Researcher: The target is Protein yippee-like, from Lipomyces: MYQSDIAAYRCRCAQFILAITPPISNLPHRDPSICGVPSIVIPRNDGRCVFIINADRDRKPTNLRRKDGNDERWFMYHCPRCNLAVAYDTADKEAAYTYILESALLRMDVD

The starting nanobody, numbered sequentially, is: QVQLVESGGGLVQAGGSLRLSCAASGSISDAGQLGWYRQAPGKQRELVAAILDKTTIIYADSVKGRFTLSRDNAKNTVYLQMNSLKPEDTAVYYCNVLLRNVYWGQGTQVTVSS

Folding the sequences together gives this model.
Amino acid sequence: MYQSDIAAYRCRCAQFILAITPPISNLPHRDPSICGVPSIVIPRNDGRCVFIINADRDRKPTNLRRKDGNDERWFMYHCPRCNLAVAYDTADKEAAYTYILESALLRMDVD
Amino acid sequence: QVQLVESGGGLVQAGGSLRLSCAASGSISDAGQLGWYRQAPGKQRELVAAILDKTTIIYADSVKGRFTLSRDNAKNTVYLQMNSLKPEDTAVYYCNVLLRNVYWGQGTQVTVSS
């Protein structure tokens, strides 16, 4: 059975950002009732999802007000070339997920 | 092709206010991201405030409650109102807009004296 489906994504500025299997099109979106920013969910330490992210992660959090009225802290990832926000974690350490800002990325193998 | 022109920086005493403007040469109403970053000498560029996906605003914890991000789509302009300024706010402030491409301004210097 065919298993390798590695996808690569770049920032809008052309800088390589993400290599992942499966492609982000096959991953779930974060629940829009909780967060209104479209985000692809990458489960960390899931044996079925392997990724490398080439982005600078902030040490300082940013604050977001969730739709349910609660505050959430984001540890943003930035393109190392142009500093565009491309992803975030919701935990400082041992994050269960990394979330991708899909609008910031383009798949490299698509014309 | 969109050009961004930043203005409003300058020298201000601690506790003072400044309003930064970022005028775009084209429509920003469909921007996927727009906002402000800053970089102090010897430090990494950091996010200050951004509008994500047209409506959701995020702020760095260090500026929450003091800075307000807004936009005027009719003028194709993004604003950062900075109140209660502190010396640690001293930096070059950069505007960015994500449309089909990513665009950055040239930066405007903000200096807060004690």

Modeller: All the outcomes are predicted from computed models of the two proteins together, not measured.

Researcher: What happens with T56S, I57D and I58E in the binder's CDR2?

Modeller: The modelled interface deteriorates, and no reliable pose emerges. In the reference, the best design so far, T56 rests against target V37 and L64, and I58 against N63, L64, W74 and M76. A charge probably suits that mostly hydrophobic patch poorly, though I57D, which barely reached the target, could contribute.

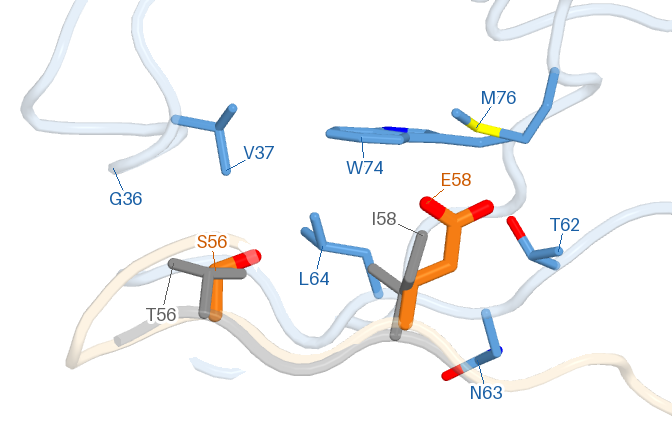
I58E and T56S on the reference pose near target V37, L64, W74 and M76, with old side chains gray, new ones orange and target residues blue. Dashes in these pictures mark polar contacts in a single prediction; some don't hold up in repeat predictions, and the text doesn't count them.

Researcher: What about L52Y, I58F and L98F?

Modeller: This mutant is predicted to bind far worse, with no dependable placement. Binder L52 ordinarily meets target V37 and W74, while L98 in CDR3 meets R12, L84 and A104. Aromatic rings may be too bulky for these aliphatic sites.

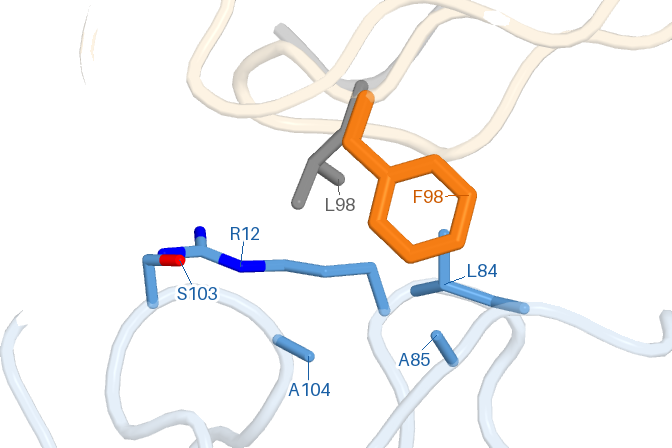
L98F on the reference pose, near target R12, L84 and A104.

Researcher: And L52E with Y59H?

Modeller: The modelled interface deteriorates sharply, leaving the pose uncertain. Binder Y59 bonded to target N63 backbone to backbone, which histidine could also do. I therefore suspect the carboxylate introduced beside target V37 and W74.

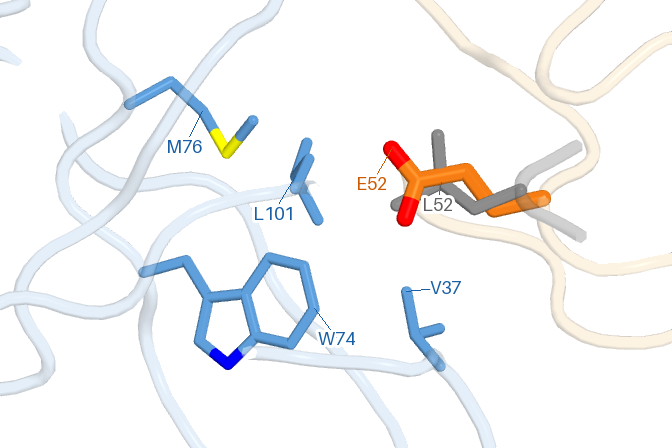
L52E on the reference pose, near target V37 and W74.

Researcher: How do Y59F and N96S fare?

Modeller: Predicted binding is about the same, so the reference stays. Binder F59 keeps the backbone bond to target N63 without the hydroxyl. N96 in CDR3 only grazed target L84, so serine gives up little by losing touch.

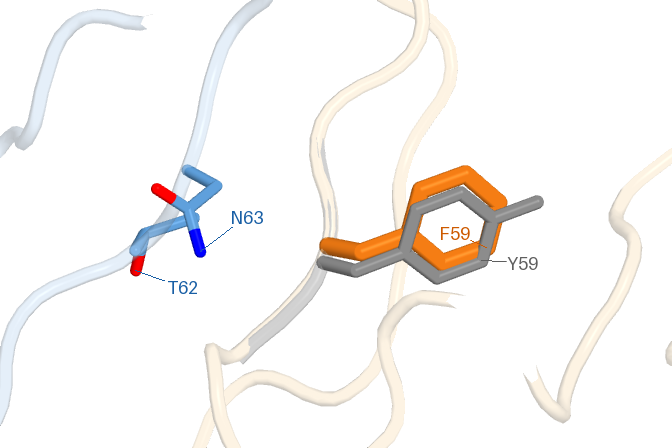
Y59F beside target T62 and N63.

Researcher: Suppose we take Q33M, I57N and Y59S.

Modeller: The mutant is predicted to bind much worse and cannot be placed confidently. Binder Q33 in CDR1 lay against target L84 and hydrogen-bonded to the backbone of A85. Methionine lacks the amide for such a bond, a plausible but unisolated cause.

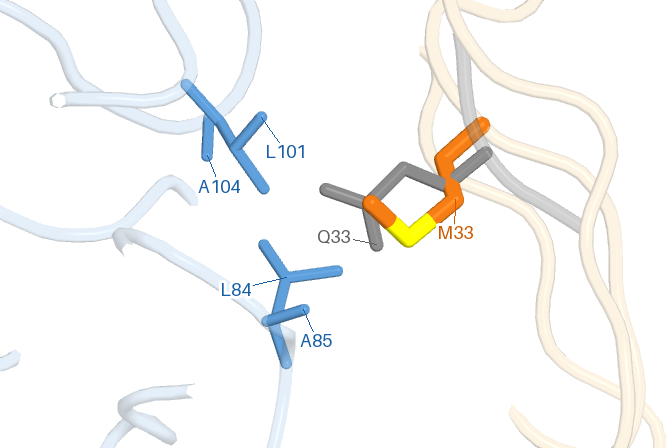
Q33M near target L84 and A85.

Researcher: What do L52Y, I58N and N96G give?

Modeller: A large deterioration of the modelled interface, without a trustworthy pose. Tyrosine may crowd target V37 and W74, while asparagine offers a polar group where isoleucine covered target L64 and M76. Glycine's share is unknown.

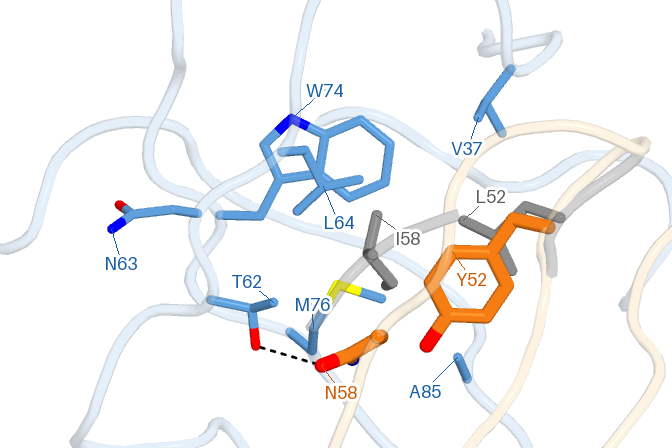
I58N and L52Y near target V37, L64, W74 and M76.

Researcher: How about L52I and R100K?

Modeller: Predicted binding is worse, and the pose is unresolved. Binder R100 in CDR3 only brushed target R12, and lysine keeps its charge. Isoleucine branches nearer the backbone than leucine, so it may fit target V37 and W74 less well.

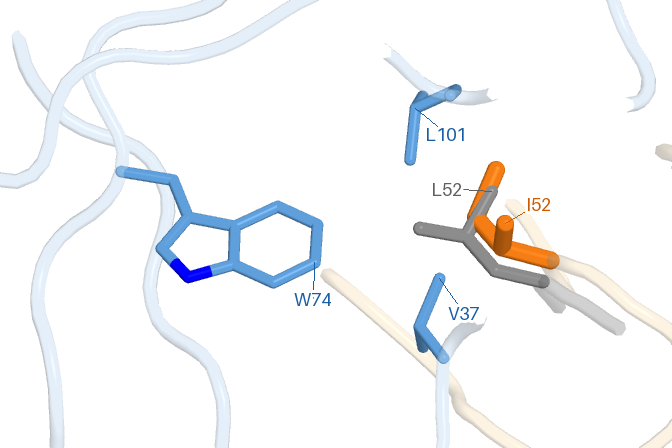
L52I near target V37, W74 and L101.

Researcher: And D53T, I58V and Y59R?

Modeller: The modelled interface holds roughly level, and the edits are not kept. Binder V58 still covers target L64 and W74, R59 preserves the backbone bond to N63, and T53 only skims P38 and its neighbours. A smaller aliphatic residue appears tolerable at 58.

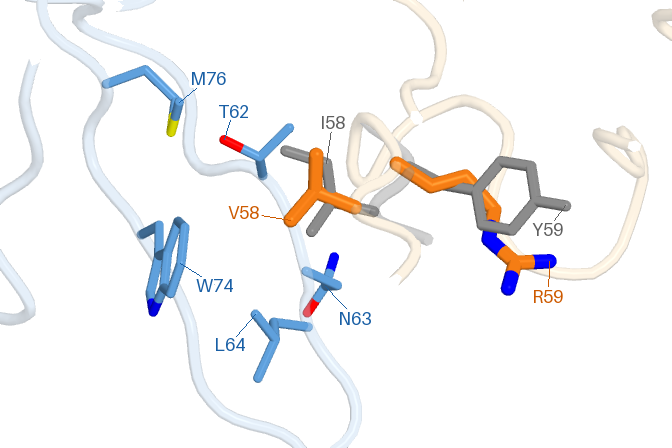
I58V and Y59R near target N63, L64 and W74.

Researcher: What comes of D53F with R100H?

Modeller: Little changes in predicted binding, so the reference stands. Binder F53 leans on target P38 as aspartate did, and H100 remains marginal to target R12. Neither original charge seems essential.

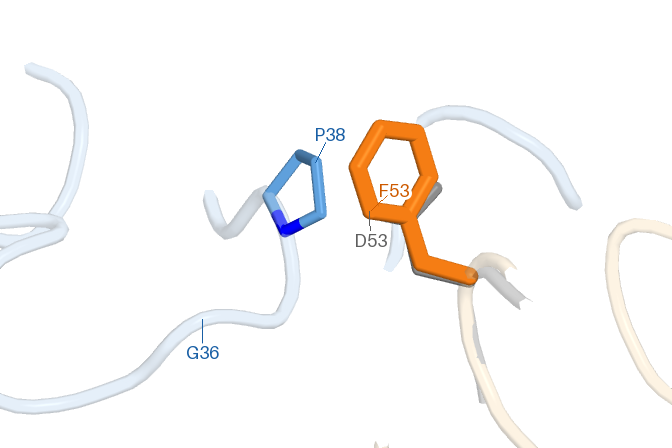
D53F beside target G36 and P38.

Researcher: And D53G with L98V?

Modeller: This pair is predicted to bind worse, with no convincing pose. Glycine leaves no side chain for target P38, and valine may be too short to span target R12, L84 and A104. Either could matter.

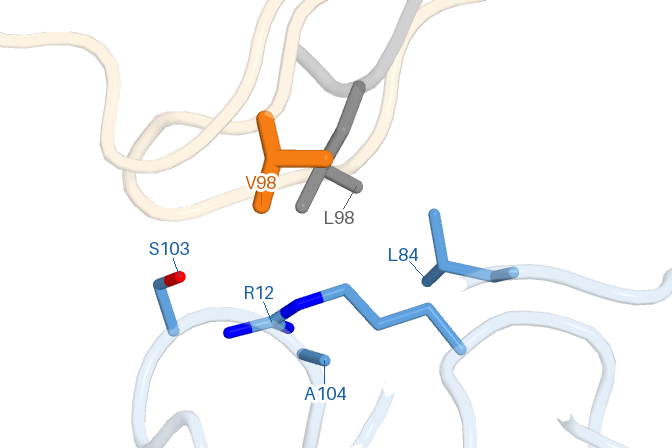
L98V near target R12, L84 and A104.

Researcher: What about D53E, I58E and L98F?

Modeller: The modelled interface deteriorates greatly, and placement is unreliable. Binder 53 has tolerated other side chains, so suspicion falls on the charge facing target L64 and W74, or the ring facing L84 and A104.

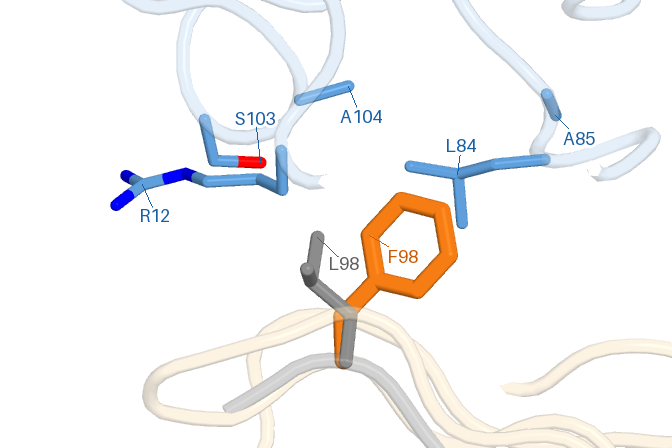
L98F on the reference pose, beside target R12, L84 and A104.

Researcher: How do I58L, L98Q and R100W do?

Modeller: They are predicted to bind worse, without a settled pose. Leucine keeps binder 58 aliphatic, but glutamine brings a polar amide to target L84 and A104, and tryptophan adds bulk near R12. Their effects cannot be separated.

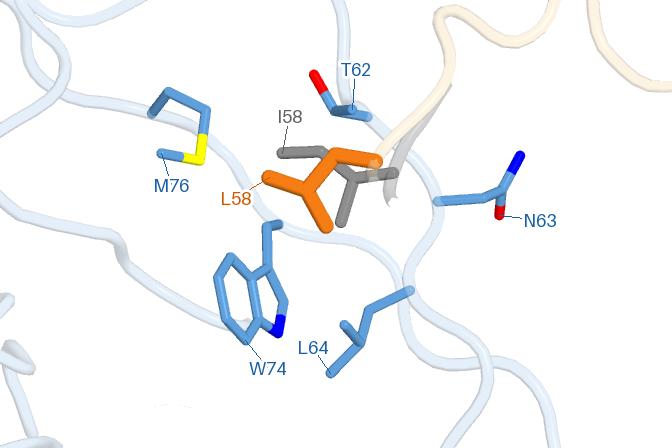
I58L near target L64, W74 and M76.

Researcher: And G32H with I58L?

Modeller: The modelled interface improves greatly, and this mutant becomes the reference. In CDR1, where glycine made no lasting contact, H32 now rests against target S103. Binder L58 retains target L64 and W74. The added contact may explain the gain, but neither edit appears alone.

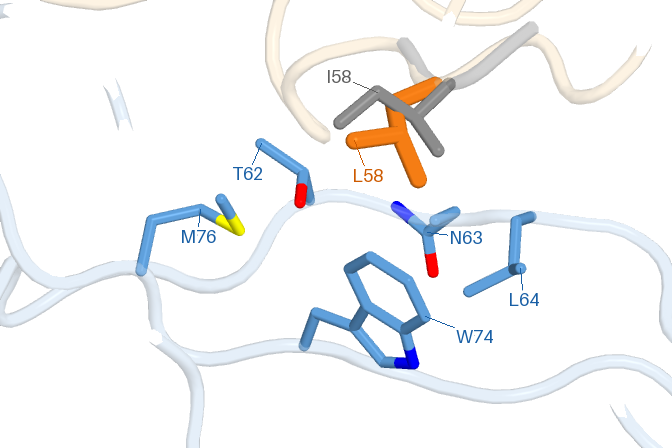
I58L beside target T62, L64, W74 and M76.

Researcher: What do K54G, R100E and N101D do?

Modeller: The mutant is predicted to bind better, and all three carry forward. Binder 54 in CDR2 stays clear of the target. E100 keeps the backbone hydrogen bond to target R12 that R100 makes in the reference, and D101 just reaches R12. Negative charge may suit that arginine's surroundings, although no salt bridge appears.

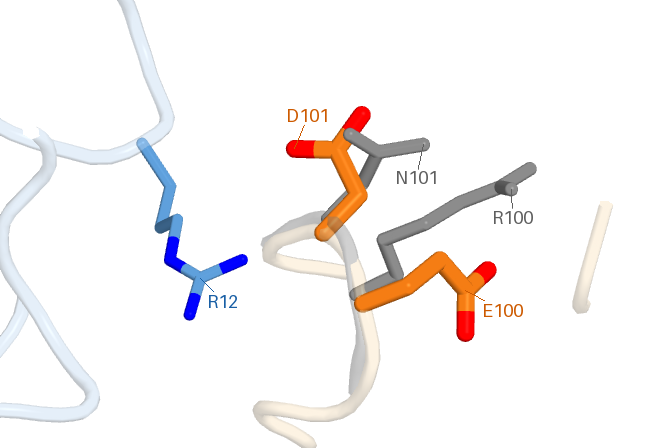
R100E and N101D near target R12.

Researcher: How about T55E, T56S and Y59E?

Modeller: The modelled interface improves, making this the reference. Binder T55 only grazed target C35 and G36, whereas E55 forms a salt bridge with K67, a likely contributor. S56 loses target V37 but keeps L64 and a hydrogen bond to the C35 backbone. E59 retains its backbone bond to target N63, and I57 gains one to R65.

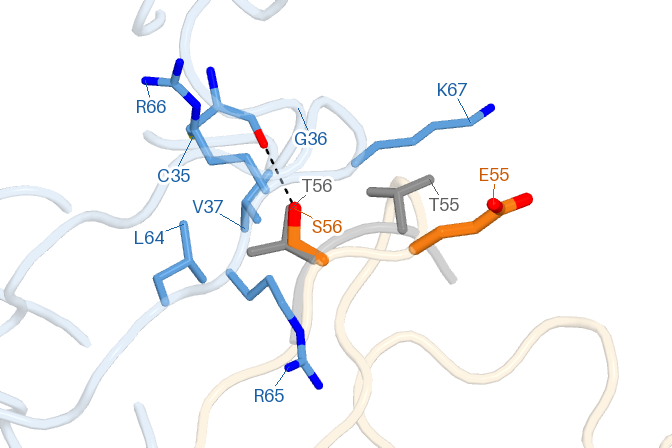
T56S and T55E near target C35, V37, L64 and K67.

Researcher: What follows from I57M and E59Y?

Modeller: Predicted binding worsens, so both are dropped. The backbone bonds to target R65 and N63 survive. Elsewhere some hydrogen bonds appear, but packing is lost, including binder L58 against target T62 and Y37 against N83. Removing an acid near target R65 might also matter.

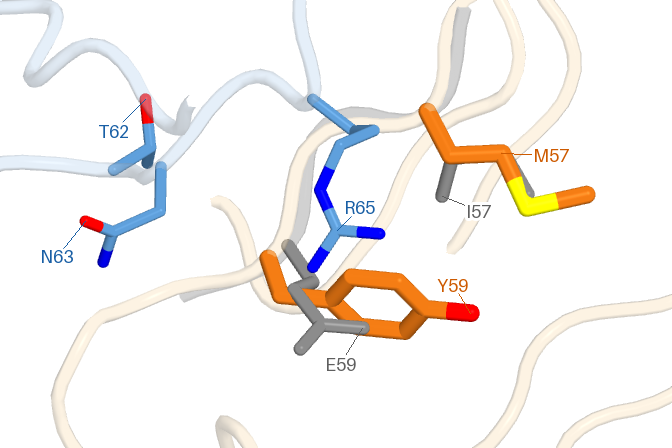
I57M and E59Y near target T62, N63 and R65.

Researcher: And D53N, N96D and D101P?

Modeller: This mutant is predicted to bind far worse. The edited residues keep their contacts with target P38, L84 and R12, respectively. Binder E100 even gains a salt bridge to R12, while V102 leaves L84. The contacts do not explain so large a drop; proline might strain CDR3, or aspartate sit poorly near L84.

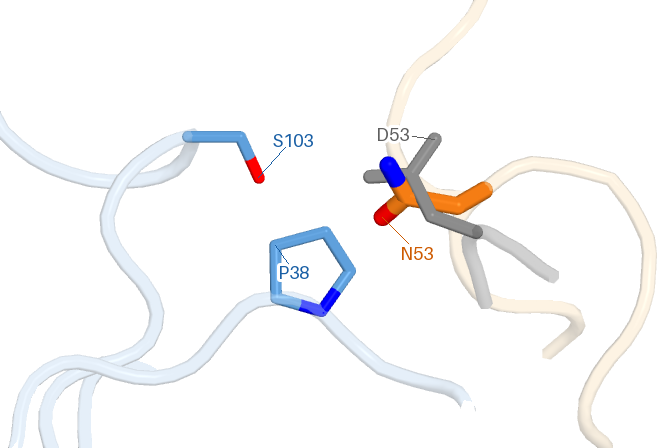
D53N near target P38 and S103.

Researcher: What about Q33W, E55D and I57E?

Modeller: The modelled interface deteriorates, and the reference stays. Binder W33 presses against target A85 but loses glutamine's hydrogen bond. The shorter D55 hardly reaches target K67, giving up the salt bridge, while E57 keeps the backbone bond to R65. Binder Y37 also loses its bond to target A85, and K64 its salt bridge to D71.

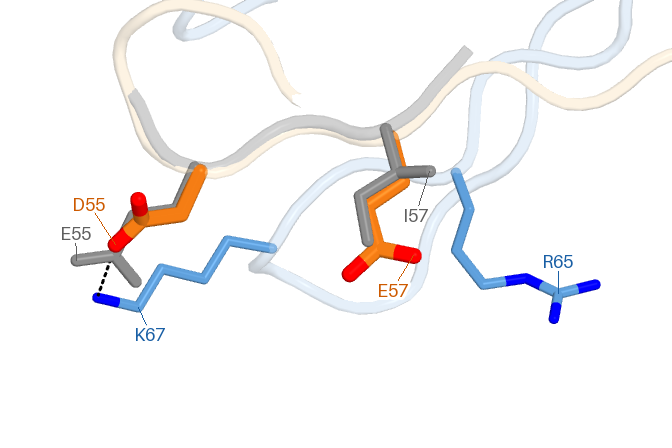
I57E and E55D near target R65 and K67.

Researcher: Which design comes out best?

Modeller: The one carrying G32H, K54G, T55E, T56S, I58L, Y59E, R100E and N101D. It has a confident modelled interface and is predicted to bind far better than the start: QVQLVESGGGLVQAGGSLRLSCAASGSISDAHQLGWYRQAPGKQRELVAAILDGESILEADSVKGRFTLSRDNAKNTVYLQMNSLKPEDTAVYYCNVLLEDVYWGQGTQVTVSS

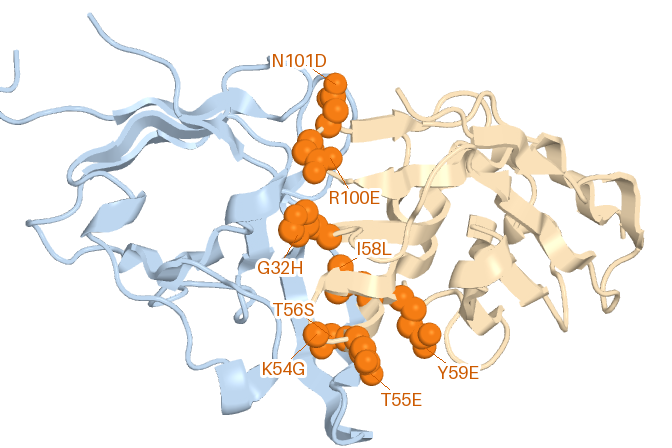
The final complex, with the target pale blue, the binder pale orange and side chains that differ from the start as orange spheres.

Researcher: What does this target want from a binder?

Modeller: The predictions favor aliphatic side chains at three binder positions: leucine at 52 against target V37 and W74, at 58 against L64, W74 and M76, and at 98 against R12, L84 and A104. Valine and isoleucine also seem workable at 58.

Around these, they favor H32 against target S103, Q33 bonding to A85, a glutamate at 55 long enough to reach K67, and acids at 100 and 101 near R12. Binder 57 and 59 bond through their backbones to target R65 and N63, though their side chains may still matter. Framework Y37, R45 and W104 gather around target N83, and binder K64 pairs with target D71.

Because the edits come in groups, individual preferences remain inferences. The predictions argue against charged, polar or aromatic replacements at 52, 58 and 98, against losing the amide at 33 or shortening the acid at 55, and possibly against aspartate at 96 or proline at 101.